Reading a minibinder interface, one round of mutations at a time

How can a small protein grip a surface made largely of loops? Such a site mixes exposed backbone, charged groups and small nonpolar patches, and any polar group that a binder takes away from water needs a new partner. That is the problem posed by our target, a thioredoxin family protein from Microbacteriaceae.

The target sequence: MDIELLHIDDCPSWVDTRRRLEAALRATGFGDTPIRLRVVTTGEEAARLRFAGSPTILLDGADLFPGGEPASDVACRVYATPTGLAGLPTTEQLIDAIASRAR

The starting design, a minibinder of 76 residues: RRRRLRIRTHLEPPEDDDGAEAHLRDGRGFDVTMAFRWPASVPREPVDVEFIVDISADGAITVRPADEAWRRKFFR

Folding the sequences together gives this model.
């Protein structure tokens, strides 16, 4: 299992996203899986890396939250959560997404 | 259907650190608060910024400043 967190430093929700992702990996039995951080700086890089806005989480090279479209430029991402739109997914959303993909 | 919204919002500079918030509301159900880092290169004074919100056919959402020069200052 290969986990990457693609982000822009100026969209700082990636910090809390990293913490939630660490908790979700522990909760799903992948607590020893490292999270690889990658800063995205150009639109060409964003397209090449399948970046759908900051933060984007790739599990084995695929967006953990399908329906993401590669951004043509650097951008912040908004996630739909049970309580509304937010700049990061909930820990429960991350747990469910990881559990679904690990099967 | 792919959709694009343009939302103008007021930004206040933070006092104690570089953490700031953009409150993006279109008055029709889109309502999100985005955290961002206030760049050292931008004077710390209130400013109005227009944001572009892109909504993909599958519902994925991205947000960026509409002005490219402003984007380079805030999303570098």
């Amino acid at each position: 299992m290969d986990i990457e967190l693609l982000h822009i430093d100026d969209c700082p929700s990636w910090v809390d996203t990293r913490r939630r992702l660490e908790a979700a990996l522990r909760a799903t039995g992948f607590g020893d899986t490292p999270i690889r951080l990658r800063v995205v700086t150009t639109g060409e890089e964003a397209a090449r890396l399948r970046f759908a806005g900051s933060p984007t989480i790739l599990l084995d090279g695929a967006d953990l939250f399908p329906g993401g479209e590669p951004a043509s430029d650097v951008a912040c991402r908004v996630y739909a959560t049970p309580t509304g739109l937010a700049g990061l997914p909930t820990t429960e959303q991350l747990i469910d997404a990881i559990a679904s993909r690990a099967r | 259907r792919r959709r694009r919204l343009r939302i103008r919002t007021h930004l206040e500079p933070p006092e104690d650190d570089d953490g700031a918030e953009a409150h993006l509301r279109d008055g029709r159900g889109f309502d999100v608060t985005m955290a961002f880092r206030w760049p050292a290169s931008v004077p710390r004074e209130p400013v109005d910024v227009e944001f572009i919100v892109d909504i993909s056919a599958d519902g994925a959402i991205t947000v960026r400043p509409a002005d490219e020069a402003w984007r380079r200052k805030f999303f570098r």

The structures and outcomes described here are a structural model's predictions, plausible but untested by experiment. Each round compares a variant with the current lead, which at first is the starting design.

Problem: Round 1 tries I61->F + R64->V, both on the binder's fifth strand. The starting design cannot be placed reliably on the target, so the old residues have no known partners. Does a more hydrophobic strand help?

Solution: The variant comes out behind in the prediction. Its placement is also uncertain, so contacts offer no explanation, and neither mutation can be blamed alone.

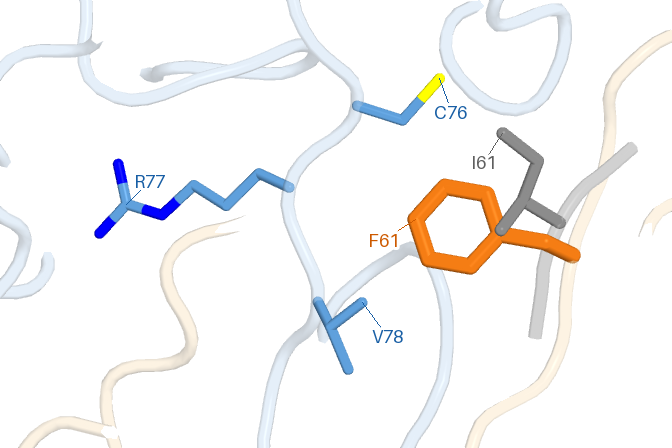
I61->F near target C76, R77 and V78, with the old binder laid onto the new pose, the old side chain gray, the new one orange and target residues blue. Throughout, dashed lines are the polar contacts of just the one model drawn; the discussion ignores those that don't recur across predictions.

Problem: Round 2 makes D31->V + R76->T, on the binder's third strand and at its C-terminus, again with no dependable contacts to consult. What follows from removing these two charges?

Solution: In the prediction, this pair comes out behind. The model still finds no convincing way to dock the binder, which leaves the cause open.

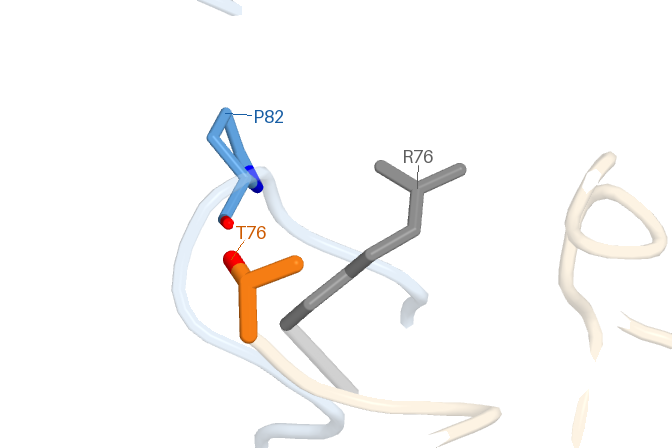
R76->T near target P82, with the old binder overlaid on the new pose.

Problem: Round 3 brings D58->S to a binder loop whose partners are so far unknown. How does a small hydroxyl compare with a carboxylate?

Solution: Serine comes out ahead in the prediction and joins the current lead. The binder now takes a well-defined position, with its S58 hydrogen bonding to the backbone of target G67. Target E69 lies nearby, so the aspartate may have been repelled, whereas serine is neutral and can donate a hydrogen bond.

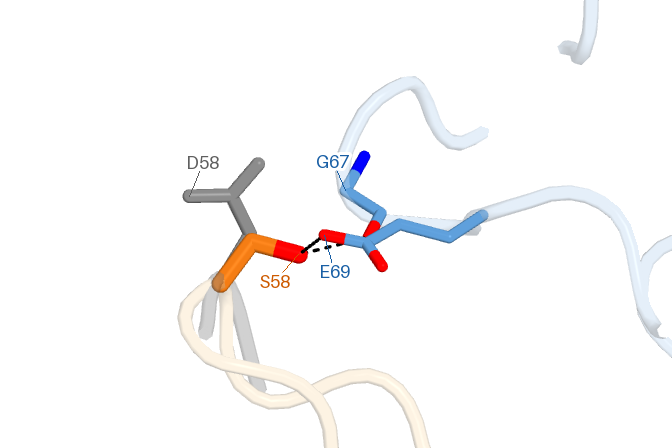
D58->S beside target G67 and E69.

Problem: Round 4 is T62->M, on the fifth strand. The threonine only brushes target A52, G53, A75, C76 and R77. What does a longer side chain do among so many neighbours?

Solution: It comes out behind in the prediction, and the binder's position becomes uncertain again. Perhaps there is too little room for methionine, or the strand benefits from threonine, whose branch at the beta carbon favors an extended backbone.

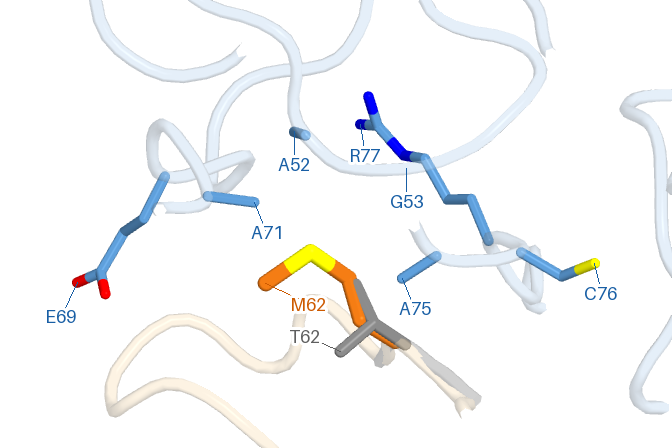
T62->M among target residues including A52, G53, A75, C76 and R77.

Problem: Round 5 tests I61->L. This fifth-strand isoleucine rests against target V78, and their backbones share a hydrogen bond. Are two isomers interchangeable here?

Solution: The prediction has leucine coming out behind, with no reliable docking. Like the phenylalanine of round 1, it lacks a beta branch, which may be what helps hold this backbone in shape for pairing with the target.

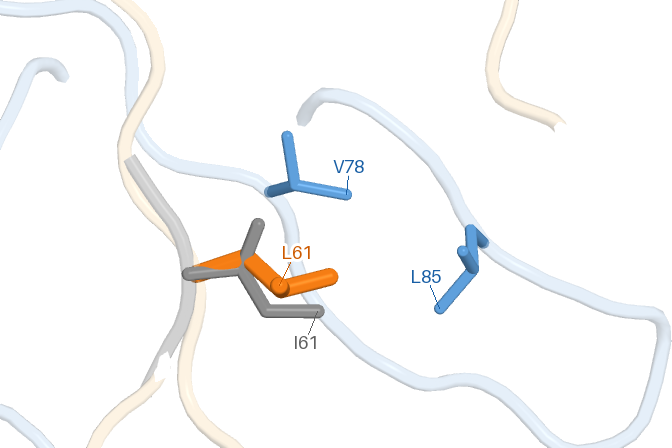
I61->L near target V78 and L85.

Problem: Round 6 makes M34->W on the third strand, where the methionine nestles against target C76, V78 and G87. How does this patch respond to a large aromatic ring?

Solution: Tryptophan comes out far behind in the prediction, and the complex is no longer well defined. A flexible methionine can probably bend into a space that a rigid indole cannot fit.

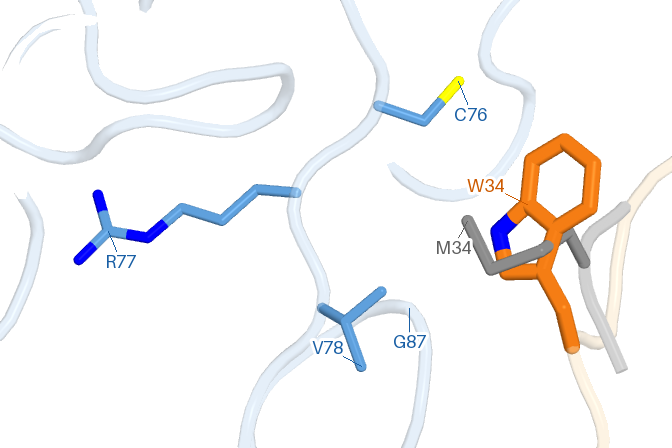
M34->W beside target C76, R77, V78 and G87.

Problem: Round 7 tries R71->K in the binder's C-terminal loop, where the arginine forms a salt bridge with target D73. Does it matter which side chain carries the charge?

Solution: The two come out about level in the prediction, and the current lead keeps arginine. Lysine makes the same salt bridge, which likely explains the tie. Elsewhere, binder I61 gains contact with target L85, while binder M34 parts from target C76.

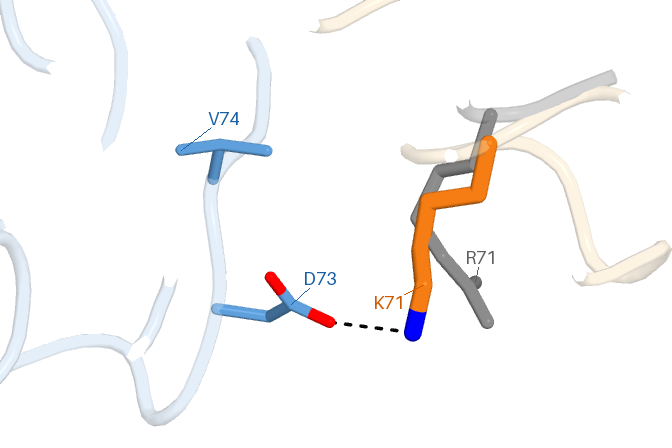
R71->K near target D73 and V74.

Problem: Round 8 puts A35->P into the third strand. The alanine grazes target C11 and P12. What happens when a strand residue trades its backbone NH for a ring?

Solution: Proline comes out ahead in the prediction and is carried forward. Its ring settles against target P12, although binder M34 loses contact with target C76. Proline often disrupts strands, but here it plausibly adds nonpolar contact while fixing a backbone shape that already suits it.

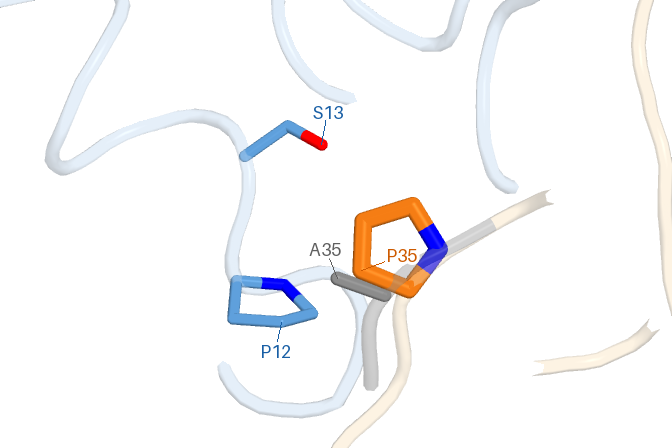
A35->P beside target P12 and S13.

Problem: Round 9 is K73->Q in the C-terminal loop. The binder's lysine just reaches target D10. What is the effect of removing a positive charge near an acid?

Solution: The variant comes out ahead in the prediction and becomes the current lead. The glutamine has no lasting partner on the target. Binder F36 and I61 gain packing against target C76 and L85, respectively. Meanwhile, binder S56 loses its packing with target E69, and binder F75 loses both its contact with target I8 and its backbone hydrogen bond to target D10. The benefit may be indirect, since contacts at the mutated position do not explain it.

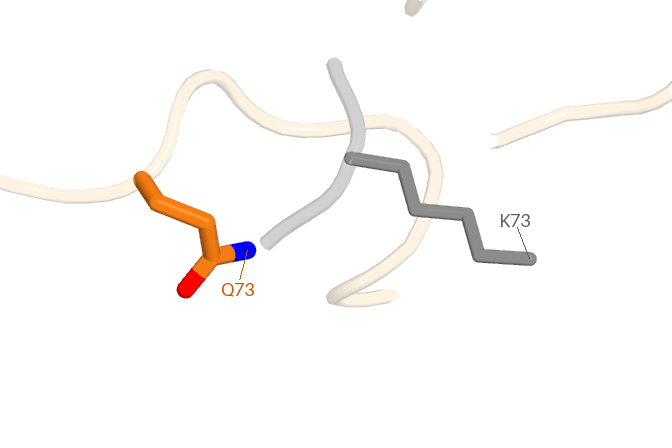
K73->Q with the old binder overlaid on the new pose and no target residue close enough to draw.

Problem: Round 10 combines I7->Y + M34->L. Binder I7, on the first strand, makes no consistent contact with the target, while M34 lies against target V78 and G87. How does this pair fare?

Solution: It comes out far behind in the prediction. The tyrosine finds no stable partner, and the leucine keeps only target V78. Binder F36, A60 and I61 also lose their respective contacts with target C76, G68 and L85. Leucine may lack methionine's reach and flexibility, but tyrosine could equally be disturbing the fold.

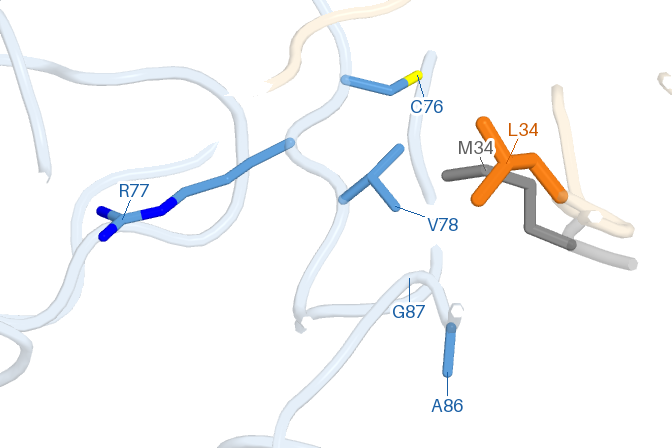
M34->L among target C76, R77, V78, A86 and G87.

Problem: Round 11 makes R64->Y on the fifth strand, where the arginine skims target D73, V74 and A75. Does a ring suit this stretch?

Solution: The prediction puts tyrosine far behind. It packs against target A75, binder R71 bridges to target D73, and binder F75 meets target I8 and C11. However, binder F36 and I61 come away from target C76 and L85, which suggests that the added contacts cost more central ones.

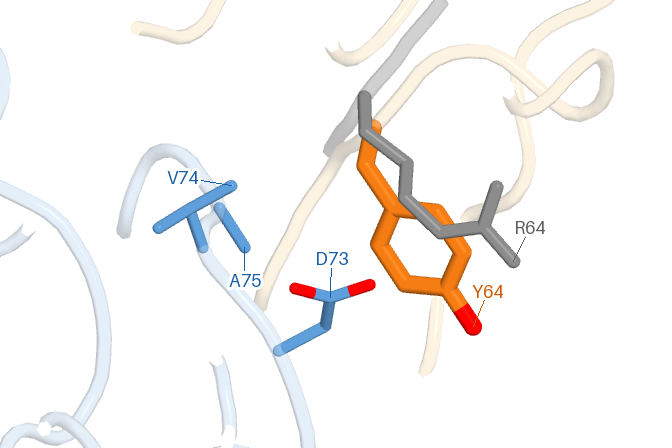
R64->Y beside target D73, V74 and A75.

Problem: Round 12 tries S56->N on the fourth strand. The serine hydrogen bonds to target E69. Can an amide stand in for the hydroxyl?

Solution: Asparagine comes out far behind in the prediction. It leans on target E69 but hydrogen bonds to the backbone of target G67 instead. Binder S58 gains packing with that glycine and binder R71 pairs with target D73, while binder F36, A60 and I61 lose target C76, G68 and L85. The shorter serine probably has the better geometry for the glutamate.

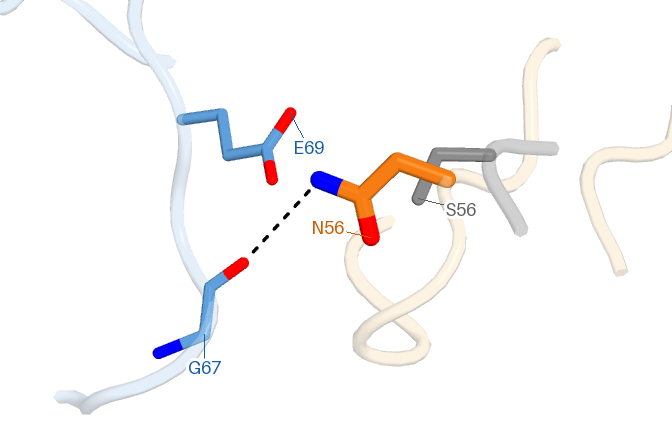
S56->N near target G67 and E69.

Problem: Round 13 is R71->L. In the current lead, this loop arginine has only a glancing contact with target D10. What changes if it becomes nonpolar?

Solution: The variant comes out far behind in the prediction. Leucine holds on to nothing in the target, the binder shifts, and its F36 leaves target C76. Since lysine is tolerated here, positive charge near the target's acids seems to matter even without a persistent salt bridge.

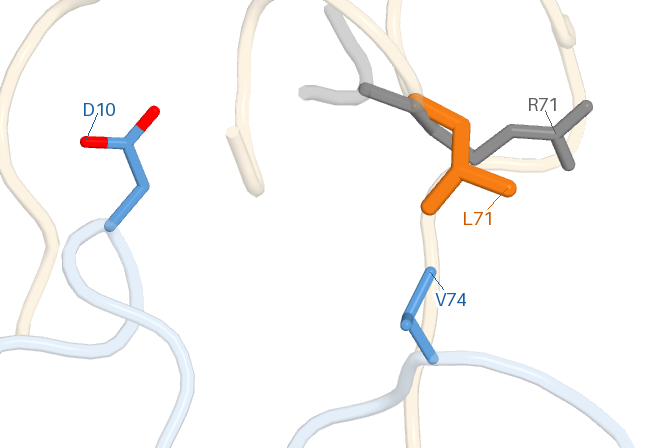
R71->L near target D10 and V74.

Problem: Round 14 makes V32->L on the third strand, where the valine sits against target L85 and A86. What does one more carbon do?

Solution: In the prediction, leucine comes out far behind. It keeps both partners and adds target V78, but binder M34 moves from target V78 and G87 onto C76, which binder F36 loses. Binder R71 and F75 gain contacts with target D73 and I8. A likely reading is that leucine crowds its neighbours along the strand out of place.

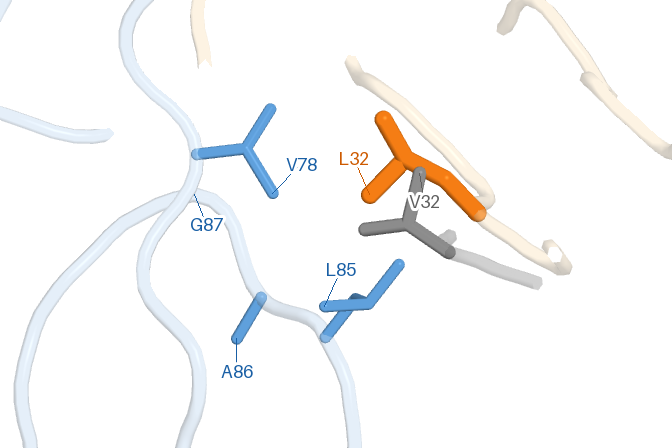
V32->L among target V78, L85, A86 and G87.

Problem: Round 15 tests R64->F, replacing the fifth-strand arginine that lightly touches target D73, V74 and A75. Does a ring behave differently without tyrosine's hydroxyl?

Solution: Phenylalanine also comes out far behind in the prediction. It too rests on target A75, while binder F36 and I61 lose target C76 and L85. Every replacement tried here removes a positive charge near target D73, which may be their shared drawback.

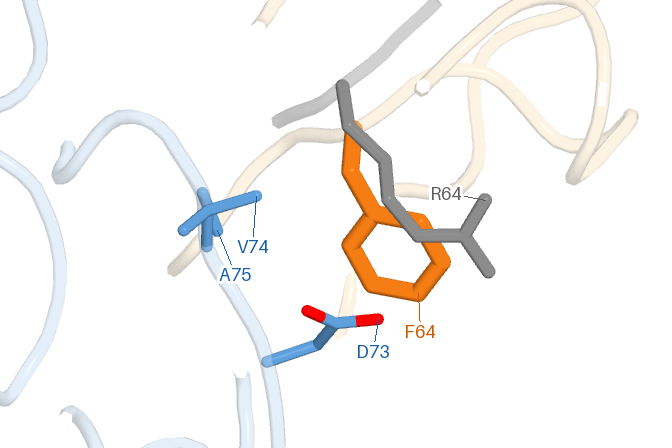
R64->F beside target D73, V74 and A75.

Problem: Round 16 pairs G19->I + V32->I. The glycine, on the binder's second strand, scarcely reaches target P12, and the valine lies against target L85 and A86. How do two isoleucines compare?

Solution: Together they come out ahead in the prediction, and both enter the current lead. Binder I19 packs against target P12, and binder I32 covers target V78, L85 and A86. Binder R37 gains a hydrogen bond to the backbone of target D9, while target D73 gains packing from binder R64 and a salt bridge from binder R71. Binder M34, A60 and I61 give up contacts with target G87, G68 and L85. Unlike leucine, isoleucine extends valine while keeping its beta branch, which may help, but neither mutation can be credited alone.

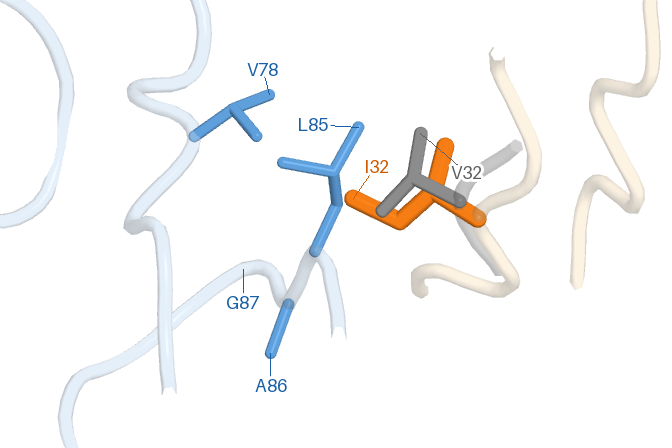
V32->I among target V78, L85, A86 and G87.

Problem: Round 17 makes F36->K on the third strand. The phenylalanine presses against target C76, with target D9 and D10 nearby. Which does this spot prefer, a ring or a positive charge?

Solution: Lysine comes out far behind in the prediction, and the binder can no longer be placed with confidence. The position probably needs nonpolar bulk, and pulling a charged amine out of water there would be costly.

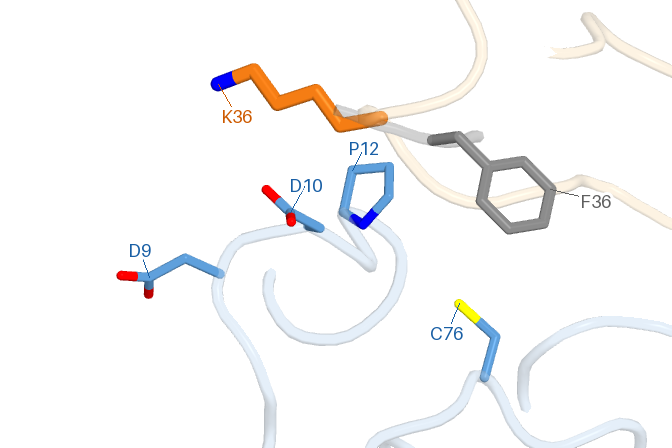
F36->K near target D9, D10, P12 and C76.

Problem: Round 18 tries D31->L + A60->R. The third-strand aspartate brushes target L85, and the fifth-strand alanine rests on target E69. What comes of offering a leucine to a leucine and a base to an acid?

Solution: The pair comes out far behind in the prediction. Binder L31 still hardly reaches target L85. The arginine lies against target A52 and G67 and hydrogen bonds to the backbone of target E69, but sits close to the positive charge of target R77. Binder S56 and S58 lose their hydrogen bonds to that glutamate, and binder I32 leaves target A86, although binder M34 and I61 gain some packing. Repulsion and the lost bonds are plausible causes, but the two mutations are not tested separately.

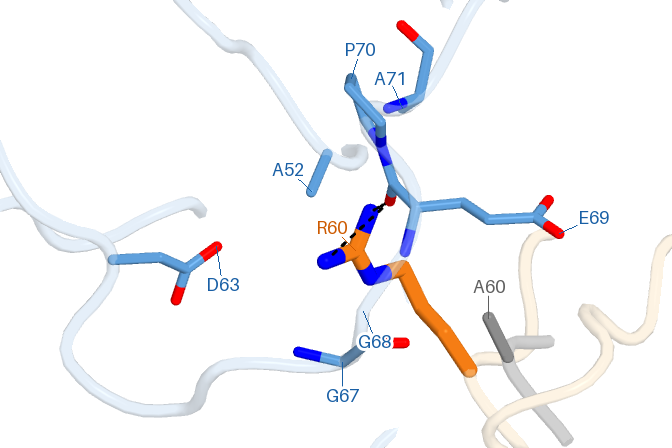
A60->R among target residues including A52, G67, G68 and E69.

Problem: Round 19 combines R2->A + V63->K. The arginine, in the binder's N-terminal loop, grazes target E69, and the fifth-strand valine shares a backbone hydrogen bond with target C76. Does the side chain matter when the backbone makes the bond?

Solution: This variant comes out far behind in the prediction, with no trustworthy placement on the target. Replacing a beta-branched, nonpolar residue with lysine may unsettle the pairing strand, though the loss of binder R2 could also contribute.

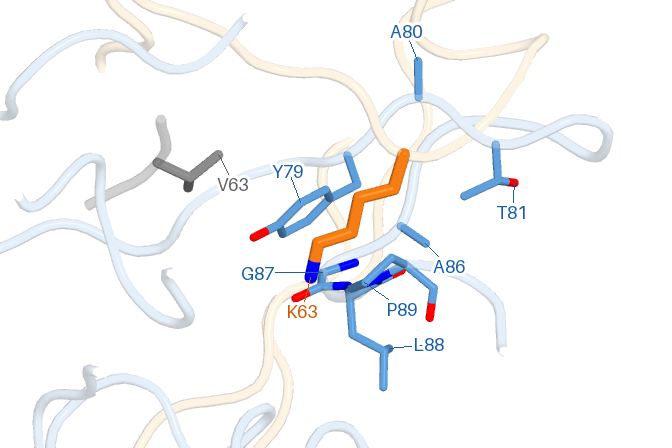
V63->K with the variant laid onto the earlier design's pose, near target residues including Y79, A80, G87 and L88.

The best design overall carries G19->I + V32->I + A35->P + D58->S + K73->Q. It comes out far ahead of the starting design in the prediction, with a confidently modelled interface.

Its sequence: RRRRLRIRTHLEPPEDDDIAEAHLRDGRGFDITMPFRWPASVPREPVDVEFIVDISASGAITVRPADEAWRRQFFR

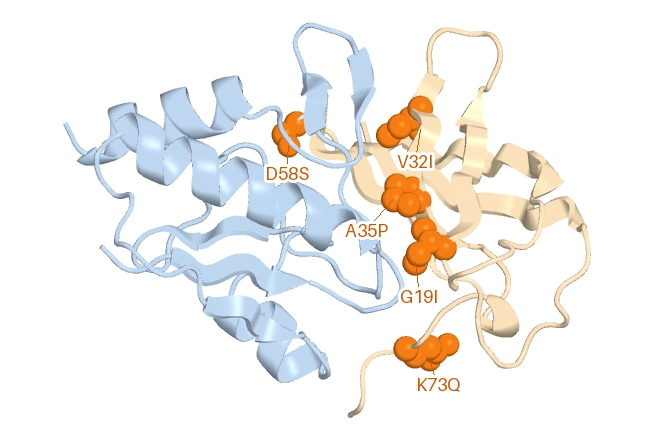
The whole final complex, with the target pale blue, the binder pale orange and the side chains that differ from the start as orange spheres.

What, then, does this target want from a binder? The predictions favor a strand that pairs with its exposed backbone, binder I61 with target V78 and binder V63 with target C76, with beta-branched side chains at binder positions 61 to 63. Beside it they favor a closely fitted nonpolar surface: binder F30, I32, M34 and F36 cover target C76, V78, L85 and A86, while binder I19 and P35 meet target P12. Binder F74 also lies in a patch that includes target V40, A46 and F51, and binder F75 makes backbone hydrogen bonds with target T41 and G43, though no round tests either position.

Around this core, the predictions favor small hydroxyls at binder positions 56 and 58 for target E69, and positive side chains at binder positions 64 and 71 for target D73. Binder R37 and R72, also untested, engage target D9 and D10. The predictions disfavor an acid at binder position 58, a charge at 36, leucine at 32 or 61, large rings at 34 or 64, and a nonpolar residue at 71. Across the site, they tend to reward a larger side chain only when its neighbours can keep their main contacts.